Designing a minibinder for a putative pterin-4-alpha-carbinolamine dehydratase

The target is a putative pterin-4-alpha-carbinolamine dehydratase: MAVEPLSAKEIEDRLAELPGWSLDGDRLTRTYRLPSHFAATALVVHVARIQDELDHHSDLTLGYHTVSLSVHTHSAGGTVTEKDFELARRVEDIAPGHGPH

The starting binder is: ENEIKVDEEEVLKKALEKMEKYLKEFGGKSSHAYHDPLNDDTNFAVIIIPKNKKFTLATVLLGKKGTDLIQFYEILAEREGDNFKILSFRRL

The predicted pose of the binder on its target:
């Protein structure tokens, strides 16, 4: 499904509802801090399954106590779309079960 | 040699307890994960993903503390009202 890039205003409005997420260039970014490497690993696995369910993927980085996401829509010229926000919202919904700080 | 030695019946039992708790808390409609160590030496997490009204997939992660060992199990379950019927339980 083709999606259109979001305007700056549209991005601003959506980011207001996702504290912790930021626009960094043409990507949405979020870093979660977890109480352990095991918890960070579990979050990565959970996010990966959500991404496959949505058929929309991000750059995921597993650090020792962190998980970082960098999300954009390649088919829209590498910009931010509603699909990026759908993924961000789903990740925000499941992250609390893993105990982020 | 490079695996976490566990009683797999205990692993399944703990996962099922969390899956039933999940039904009470979320009604089987959203994804959720629980963390609850199996014992002093072994971390446990279960990731619960409803696939549709009938089927739910759960992924269990075990981690041996102080090592880089991580072990996975997959549970496929069929929802029957307020309970799950386990269709398969396997180590990945």
């Amino acid at each position: 499904m083709a999606v259109e890039p979001l305007s700056a205003k549209e991005i601003e409005d959506r980011l207001a509802e996702l504290p912790g997420w930021s626009l960094d260039g043409d990507r949405l970014t979020r870093t979660y801090r977890l109480p352990s490497h095991f918890a960070a690993t579990a979050l990565v696995v959970h996010v990966a399954r959500i991404q496959d369910e949505l058929d929309h993927h991000s750059d995921l980085t597993l650090g020792y106590h962190t998980v970082s996401l960098s999300v954009h829509t390649h088919s829209a010229g590498g910009t931010v779309t509603e699909k990026d926000f759908e993924l961000a919202r789903r990740v925000e919904d499941i992250a609390p079960g893993h105990g982020p700080h | 040699e490079n695996e976490i030695k566990v009683d797999e019946e205990e692993v399944l039992k703990k996962a099922l307890e969390k899956m039933e708790k999940y039904l009470k808390e979320f009604g089987g409609k959203s994804s959720h994960a629980y963390h609850d160590p199996l014992n002093d030496d072994t971390n446990f997490a279960v990731i619960i993903i409803p696939k549709n009204k009938k089927f739910t997939l759960a992924t269990v992660l075990l981690g041996k503390k102080g090592t880089d060992l991580i072990q996975f199990y997959e549970i496929l379950a069929e929802r029957e009202g307020d309970n799950f019927k386990i269709l398969s339980f396997r180590r990945l």

Every structure and binding outcome here comes from computation, not measurement.

1. What does p.Phe72Met, in the binder's fourth strand, do to the starting design? Prediction: the candidate is predicted to bind more tightly and becomes the incumbent, the design on which further changes are made. Binder Phe72 rests against target Val45, whereas the slimmer, flexible methionine only grazes it. Binder Ile70 also loses contact with target Thr41, so the contacts do not explain the gain.

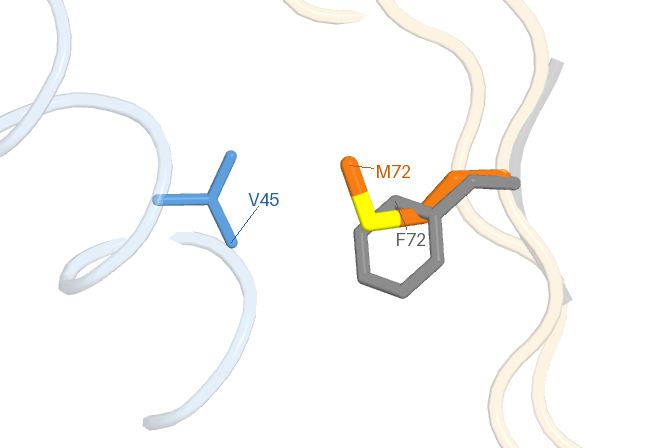
The change p.Phe72Met beside target Val45, with the old side chain in gray, the new one in orange and the target in blue. The close-ups each come from a single predicted structure, whose polar contacts are dashed; the discussion ignores those that don't recur across predictions.

2. How does p.His32Tyr/p.His35Leu fare in the first strand? Prediction: predicted affinity is far lower than the incumbent's. Binder His32 only brushes target His46 and Gly97, but binder His35 lies against target Phe38 and Ala39 and hydrogen-bonds to His98. The candidate cannot be placed reliably on the target. Leucine's inability to make that bond may matter, though the two changes are not separated.

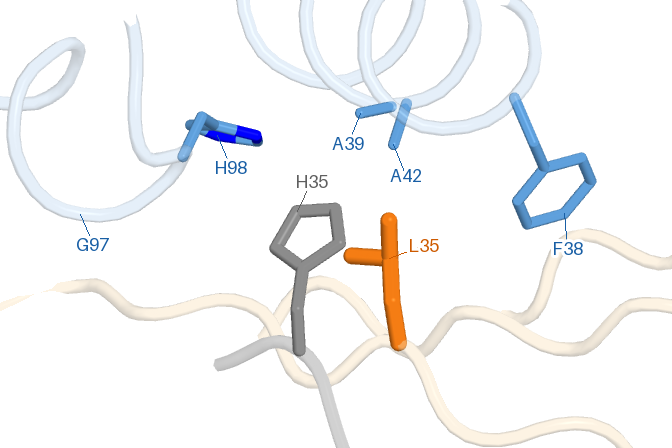
The change p.His35Leu near target Phe38, Ala39 and His98.

3. What about p.His35Tyr alone? Prediction: the change is predicted to be severely damaging and is dropped. Tyrosine, like histidine, offers a ring and a hydrogen-bonding group to the patch around target Phe38 and His98, yet no dependable binding arrangement emerges. Without one, the cause remains unclear.

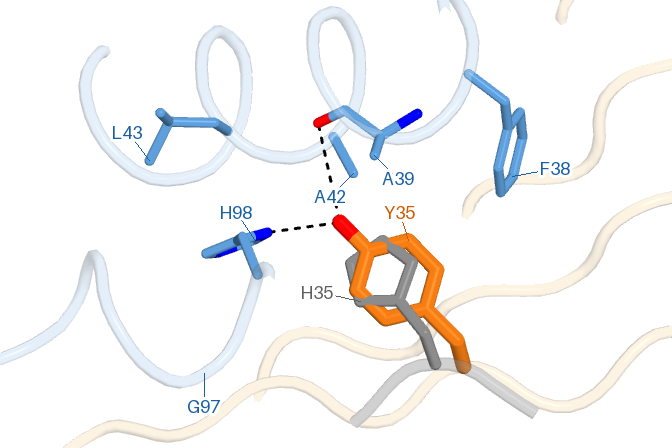
The change p.His35Tyr with target Phe38, Ala39, Ala42 and His98.

4. What follows from p.Thr42Ile/p.Ile49Met in the second strand? Prediction: predicted affinity is higher, and both changes enter the incumbent. Binder position 42 makes no lasting target contact before or after. Binder Ile49 touches target His46 and Arg49, while Met49 meets target Arg49 and Ile50. The longer side chain may fit this stretch of helix better, but Ile42 could also contribute through the binder's fold.

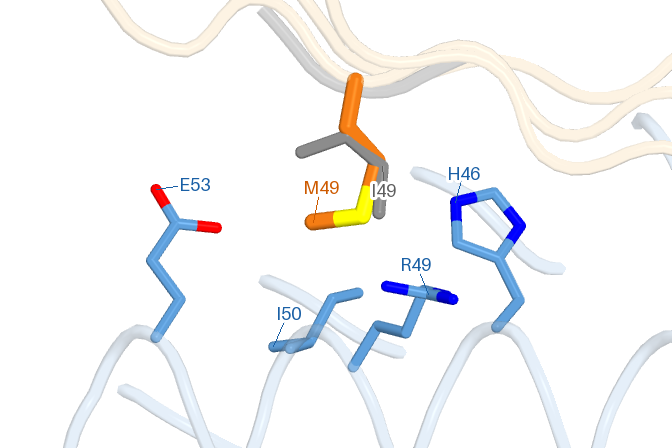
The change p.Ile49Met among target His46, Arg49, Ile50 and Glu53.

5. How does p.His35Tyr/p.Val46Leu, spanning the first two strands, compare? Prediction: this candidate is predicted to bind far more weakly, so the incumbent stays. Binder His35 engages target Phe38, Ala39 and His98, while binder Val46 has no regular partner on the target. No trustworthy complex is obtained, and the loss cannot be assigned to either change.

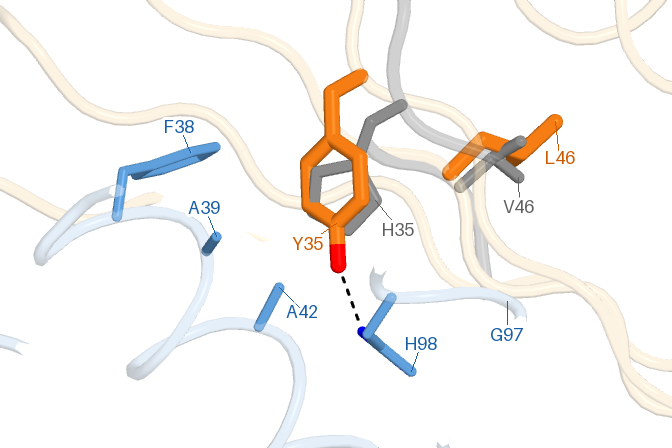
The changes p.His35Tyr/p.Val46Leu with target Phe38, Ala39 and His98.

6. What happens with p.Phe26Lys/p.His35Tyr, in the first helix and first strand? Prediction: the pair is predicted to be highly damaging and is discarded. Binder Tyr35 keeps the histidine's contacts, including the bond to target His98, and adds target Ala42, while binder Leu61 loses target Val45. Binder position 26 has no steady contact either way. Putting a charge in place of its aromatic ring might disturb the binder's own packing.

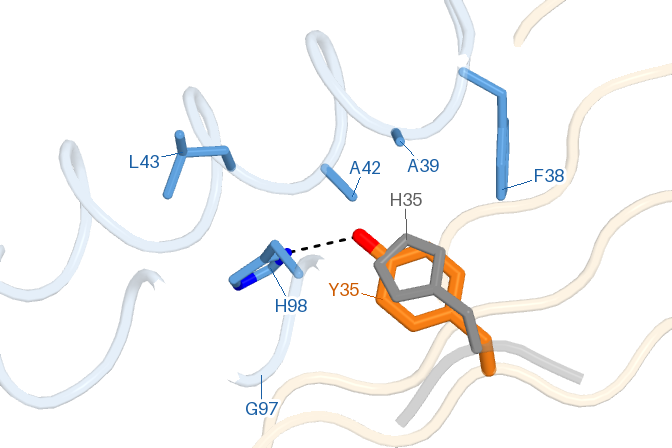
The change p.His35Tyr facing target Phe38, Ala39, Ala42 and His98.

7. Where does p.Thr59Gly/p.Ile70Gly, in the third and fourth strands, lead? Prediction: predicted affinity is much lower, and the incumbent stands. Binder Thr59 hydrogen-bonds to target Arg49, and binder Ile70 leans on target Phe38. Glycine has no side chain for either job and tends to destabilize strands, which may be why the candidate finds no convincing position.

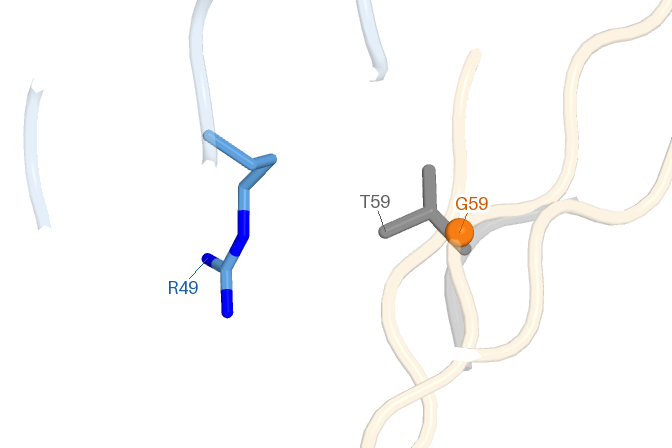
The change p.Thr59Gly beside target Arg49.

8. What is the effect of p.Phe44Ala/p.Leu61Ile in the second and third strands? Prediction: the candidate is predicted to bind much more weakly and is set aside. Binder position 44 still skims target Phe38, and binder Ile61 retains the leucine's contacts with target Phe38, Ala42 and Val45. Binder Lys51 gains a salt bridge to target Glu53, but binder His35 loses target Phe38. Removing a large ring or moving a side-chain branch may subtly reshape the sheet.

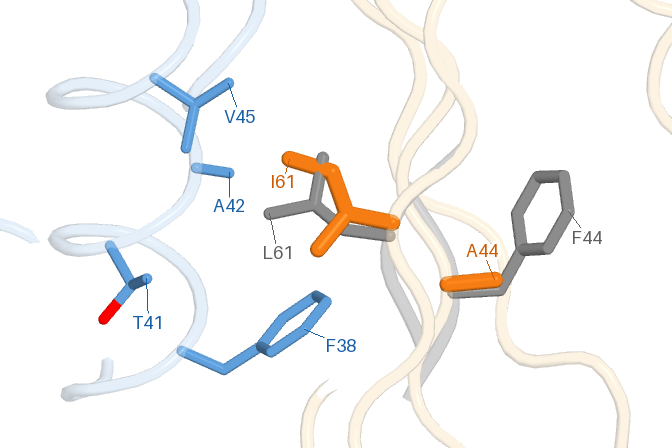
The changes p.Phe44Ala/p.Leu61Ile near target Phe38, Thr41, Ala42 and Val45.

9. How does the design respond to p.Met49Arg/p.Leu57Trp in those same strands? Prediction: predicted affinity is far lower, and neither change is kept. Binder Met49 contacts target Arg49 and Ile50. The new arginine loses Ile50 and brings its positive charge close to target Arg49, suggesting repulsion. Binder Trp57 also gives up the leucine's faint contact with that residue, so the blame may be shared. Binder Leu61 picks up target Thr41.

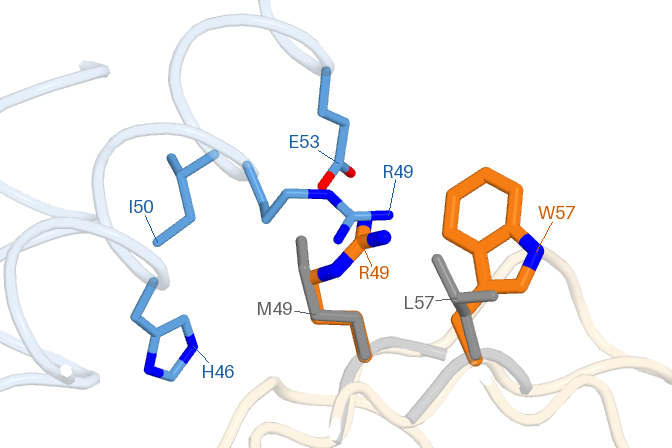
The changes p.Met49Arg/p.Leu57Trp with target His46, Arg49, Ile50 and Glu53.

10. What comes of p.His35Tyr/p.Leu76Glu in the first and fourth strands? Prediction: the pair is predicted to be advantageous, and this candidate becomes the incumbent. Binder Tyr35 preserves the hydrogen bond to target His98 and covers target Phe38, Ala39, Ala42 and His98. Binder Asp68 now touches target His37 and hydrogen-bonds to target Tyr64, while binder Leu61 trades target Val45 for Thr41. Binder position 76 has no persistent target contact in either form. Because the earlier Tyr35 candidates fare badly, tyrosine's value seems to depend on context, with Glu76 perhaps helping indirectly.

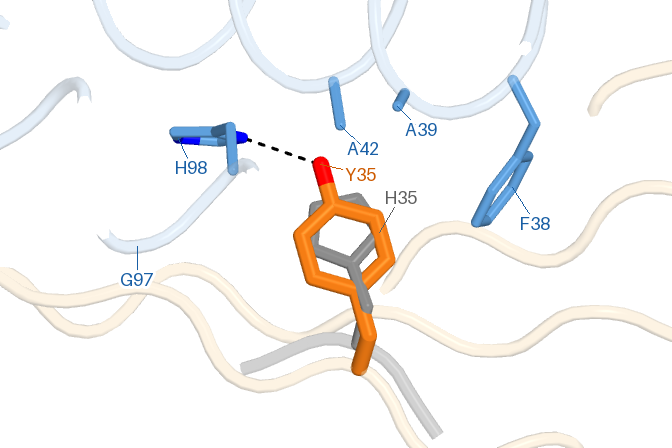
The change p.His35Tyr alongside target Phe38, Ala39, Ala42 and His98.

11. What does p.Asn52Asp/p.Glu78Lys do in the second and fourth strands? Prediction: the candidate is predicted to bind far more weakly, leaving the incumbent in place. Neither binder position holds a target contact before or after, yet binder Asp68 loses target His37 and Tyr64. Both changes alter charge, so an indirect electrostatic effect is possible.

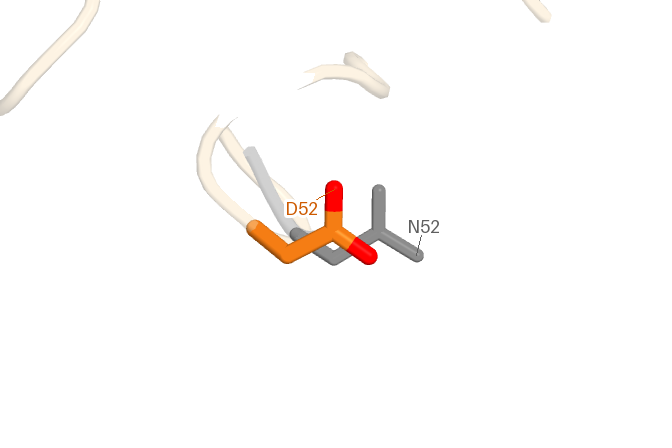
The change p.Asn52Asp, with no target residue near enough to draw.

12. How does p.Pro37Glu/p.Leu57Arg, in a loop and the third strand, turn out? Prediction: it is predicted to be very damaging and is not retained. In the incumbent, binder Leu57 lies against target Arg49, and binder Pro37 has no stable contact. The candidate yields no reliable complex. Repulsion between arginines and loosening of the loop are both plausible causes.

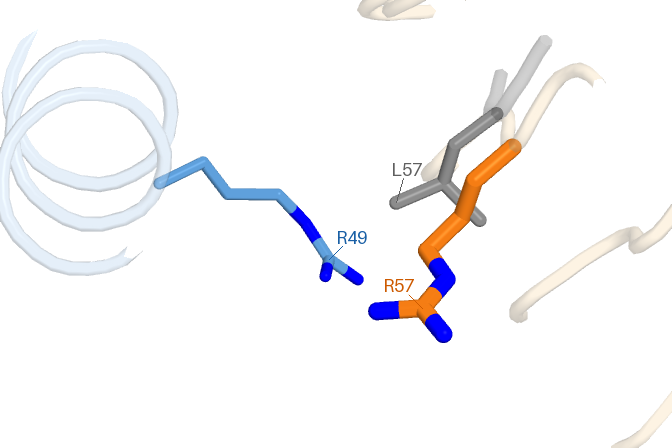
The change p.Leu57Arg next to target Arg49.

13. What about p.Val46Leu/p.Thr67Ser, in the second strand and a loop? Prediction: predicted affinity is much lower, and the incumbent remains. Neither original binder residue consistently touches the target, and the candidate's placement is uncertain, so contacts offer no explanation. Leucine favors strands less than valine does, which could affect the fold.

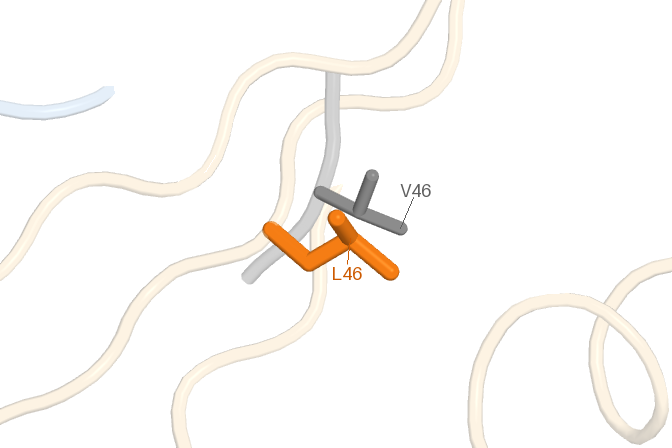
The change p.Val46Leu, with no target residue within drawing range.

14. How does p.Glu78Lys behave by itself? Prediction: this candidate is predicted to bind much more weakly and is rejected. Binder position 78 again makes no steady contact, and binder Asp68 again parts from target His37 and Tyr64. The charge reversal therefore suffices for a large loss without p.Asn52Asp, although how it influences the loop is unclear.

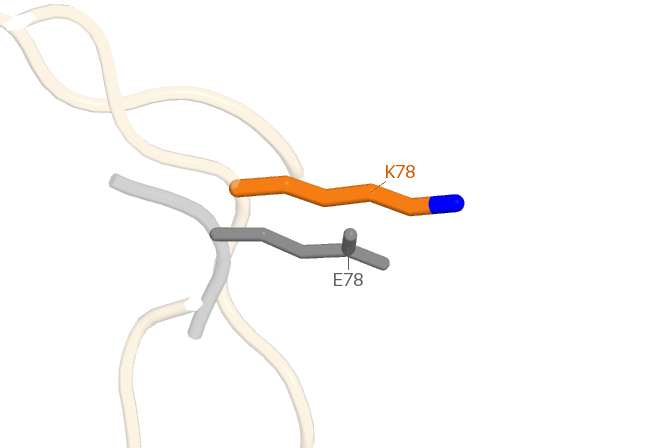
The change p.Glu78Lys, with no target residue close enough to show.

15. What results from p.Tyr35Thr/p.Thr59Trp in the first and third strands? Prediction: the pair is predicted to be severely damaging and is dropped. No credible bound arrangement appears. Threonine is probably too short to cover the target patch from Phe38 to His98, and bulky tryptophan removes the binder hydroxyl that can bond to target Arg49. Either could account for the loss.

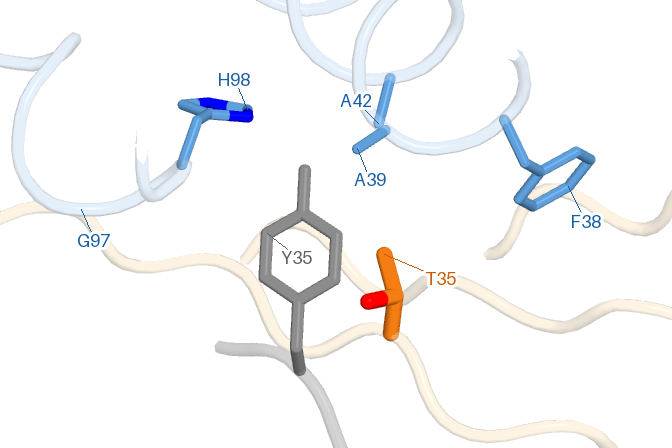
The change p.Tyr35Thr near target Phe38, Ala39, Ala42 and His98.

16. What does p.Leu57Arg do alone? Prediction: predicted affinity is far lower, so binder Leu57 stays. The arginine still lies against target Arg49, but now like charges are close together, and binder Asp68 loses target His37 and Tyr64. This supports repulsion as a cause and shows that the change can do harm without p.Pro37Glu.

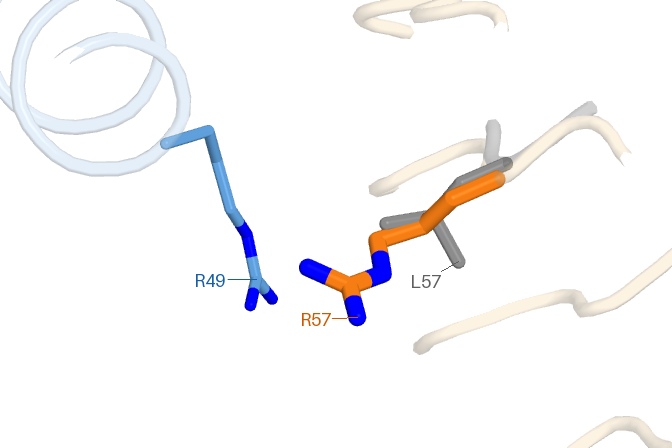
The change p.Leu57Arg beside target Arg49.

17. How does p.Phe26Lys fare on its own in the first helix? Prediction: the change is predicted to be highly damaging and is discarded. Binder Phe26 has no lasting target contact, yet with lysine there the binder cannot be positioned with confidence. The ring may support the fold, which would also bear on candidate 6.

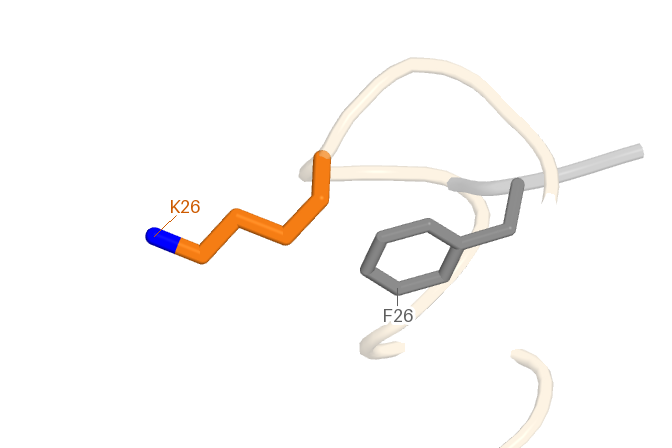
The change p.Phe26Lys, laid onto the incumbent's pose, with no target residue near enough to draw.

18. What happens with p.Asn43Tyr/p.Ile70Leu in the second and fourth strands? Prediction: the candidate is predicted to bind far more weakly, and the incumbent holds. Binder Asn43 and Ile70 both touch target Phe38, and Ile70 also meets target Thr41. A larger ring or different branching might crowd this patch, but there is no dependable complex in which to check.

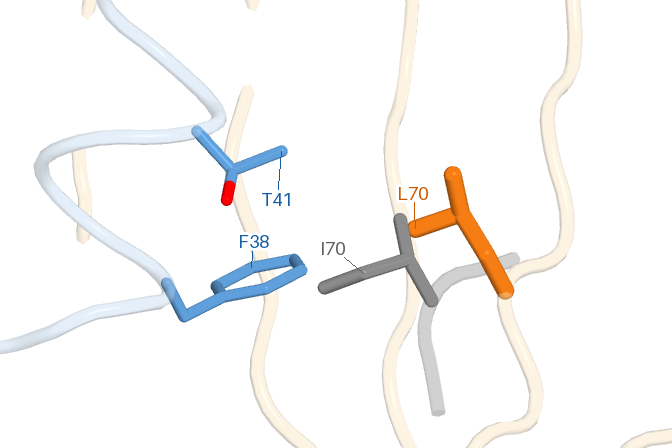
The change p.Ile70Leu with target Phe38 and Thr41.

19. Where does p.Asn43Phe/p.Thr59Glu, in the second and third strands, lead? Prediction: predicted affinity is much lower, and neither change is adopted. Glutamate could in principle replace binder Thr59's hydrogen bond to target Arg49 with a salt bridge, but the candidate has no reliable placement. As in candidate 18, a ring at binder position 43 may crowd target Phe38, though that change is never tested alone.

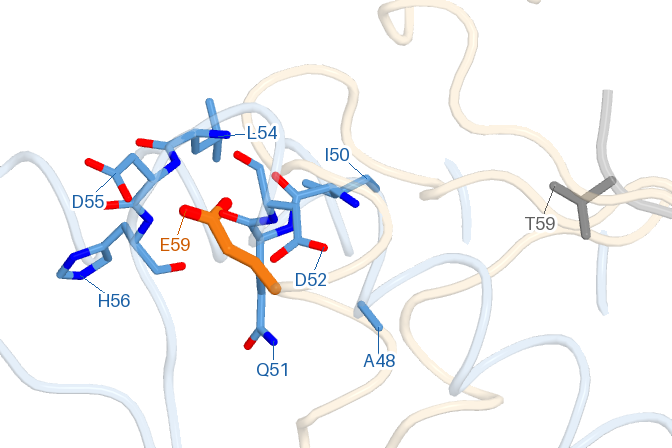
The change p.Thr59Glu, laid onto the incumbent's pose, with target residues including Ala48, Gln51, Asp52 and Asp55.

The best design is candidate 10, which carries p.His35Tyr/p.Thr42Ile/p.Ile49Met/p.Phe72Met/p.Leu76Glu and is predicted to bind far more tightly than the start. Its sequence is: ENEIKVDEEEVLKKALEKMEKYLKEFGGKSSHAYYDPLNDDINFAVIIMPKNKKFTLATVLLGKKGTDLIQMYEIEAEREGDNFKILSFRRL

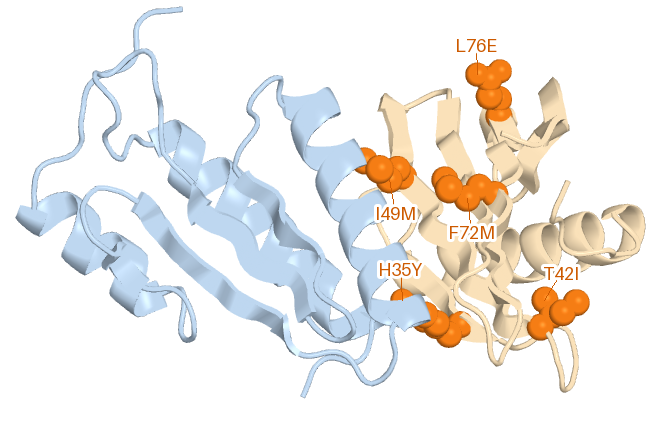
The whole final complex, with the target in pale blue, the binder in pale orange and the side chains that differ from the start as orange spheres.

The predictions favor a binder that lays a largely nonpolar sheet across the target's helices. Binder Asn43, Ala45, Leu61 and Ile70 surround target Phe38, while binder Ile47 and Met72 cover target Val45, all with small or medium side chains. At binder position 35, they favor a ring that can hydrogen-bond to target His98, with tyrosine coming out ahead only alongside Glu76. Further hydrogen bonds link binder Ser31 to target His46 and binder Asp68 to target Tyr64.

Around target Arg49, the favored arrangement combines nonpolar binder Met49 and Leu57, a hydrogen bond from Thr59 and a salt bridge from Glu74. The predictions argue against placing another arginine there. On the weaker evidence of paired changes, they also disfavor aromatic rings at binder position 43 and glycines at 59 and 70. Binder Phe26 and Glu78 are worth keeping despite having no steady target contact, since lysine at either position sharply lowers predicted affinity.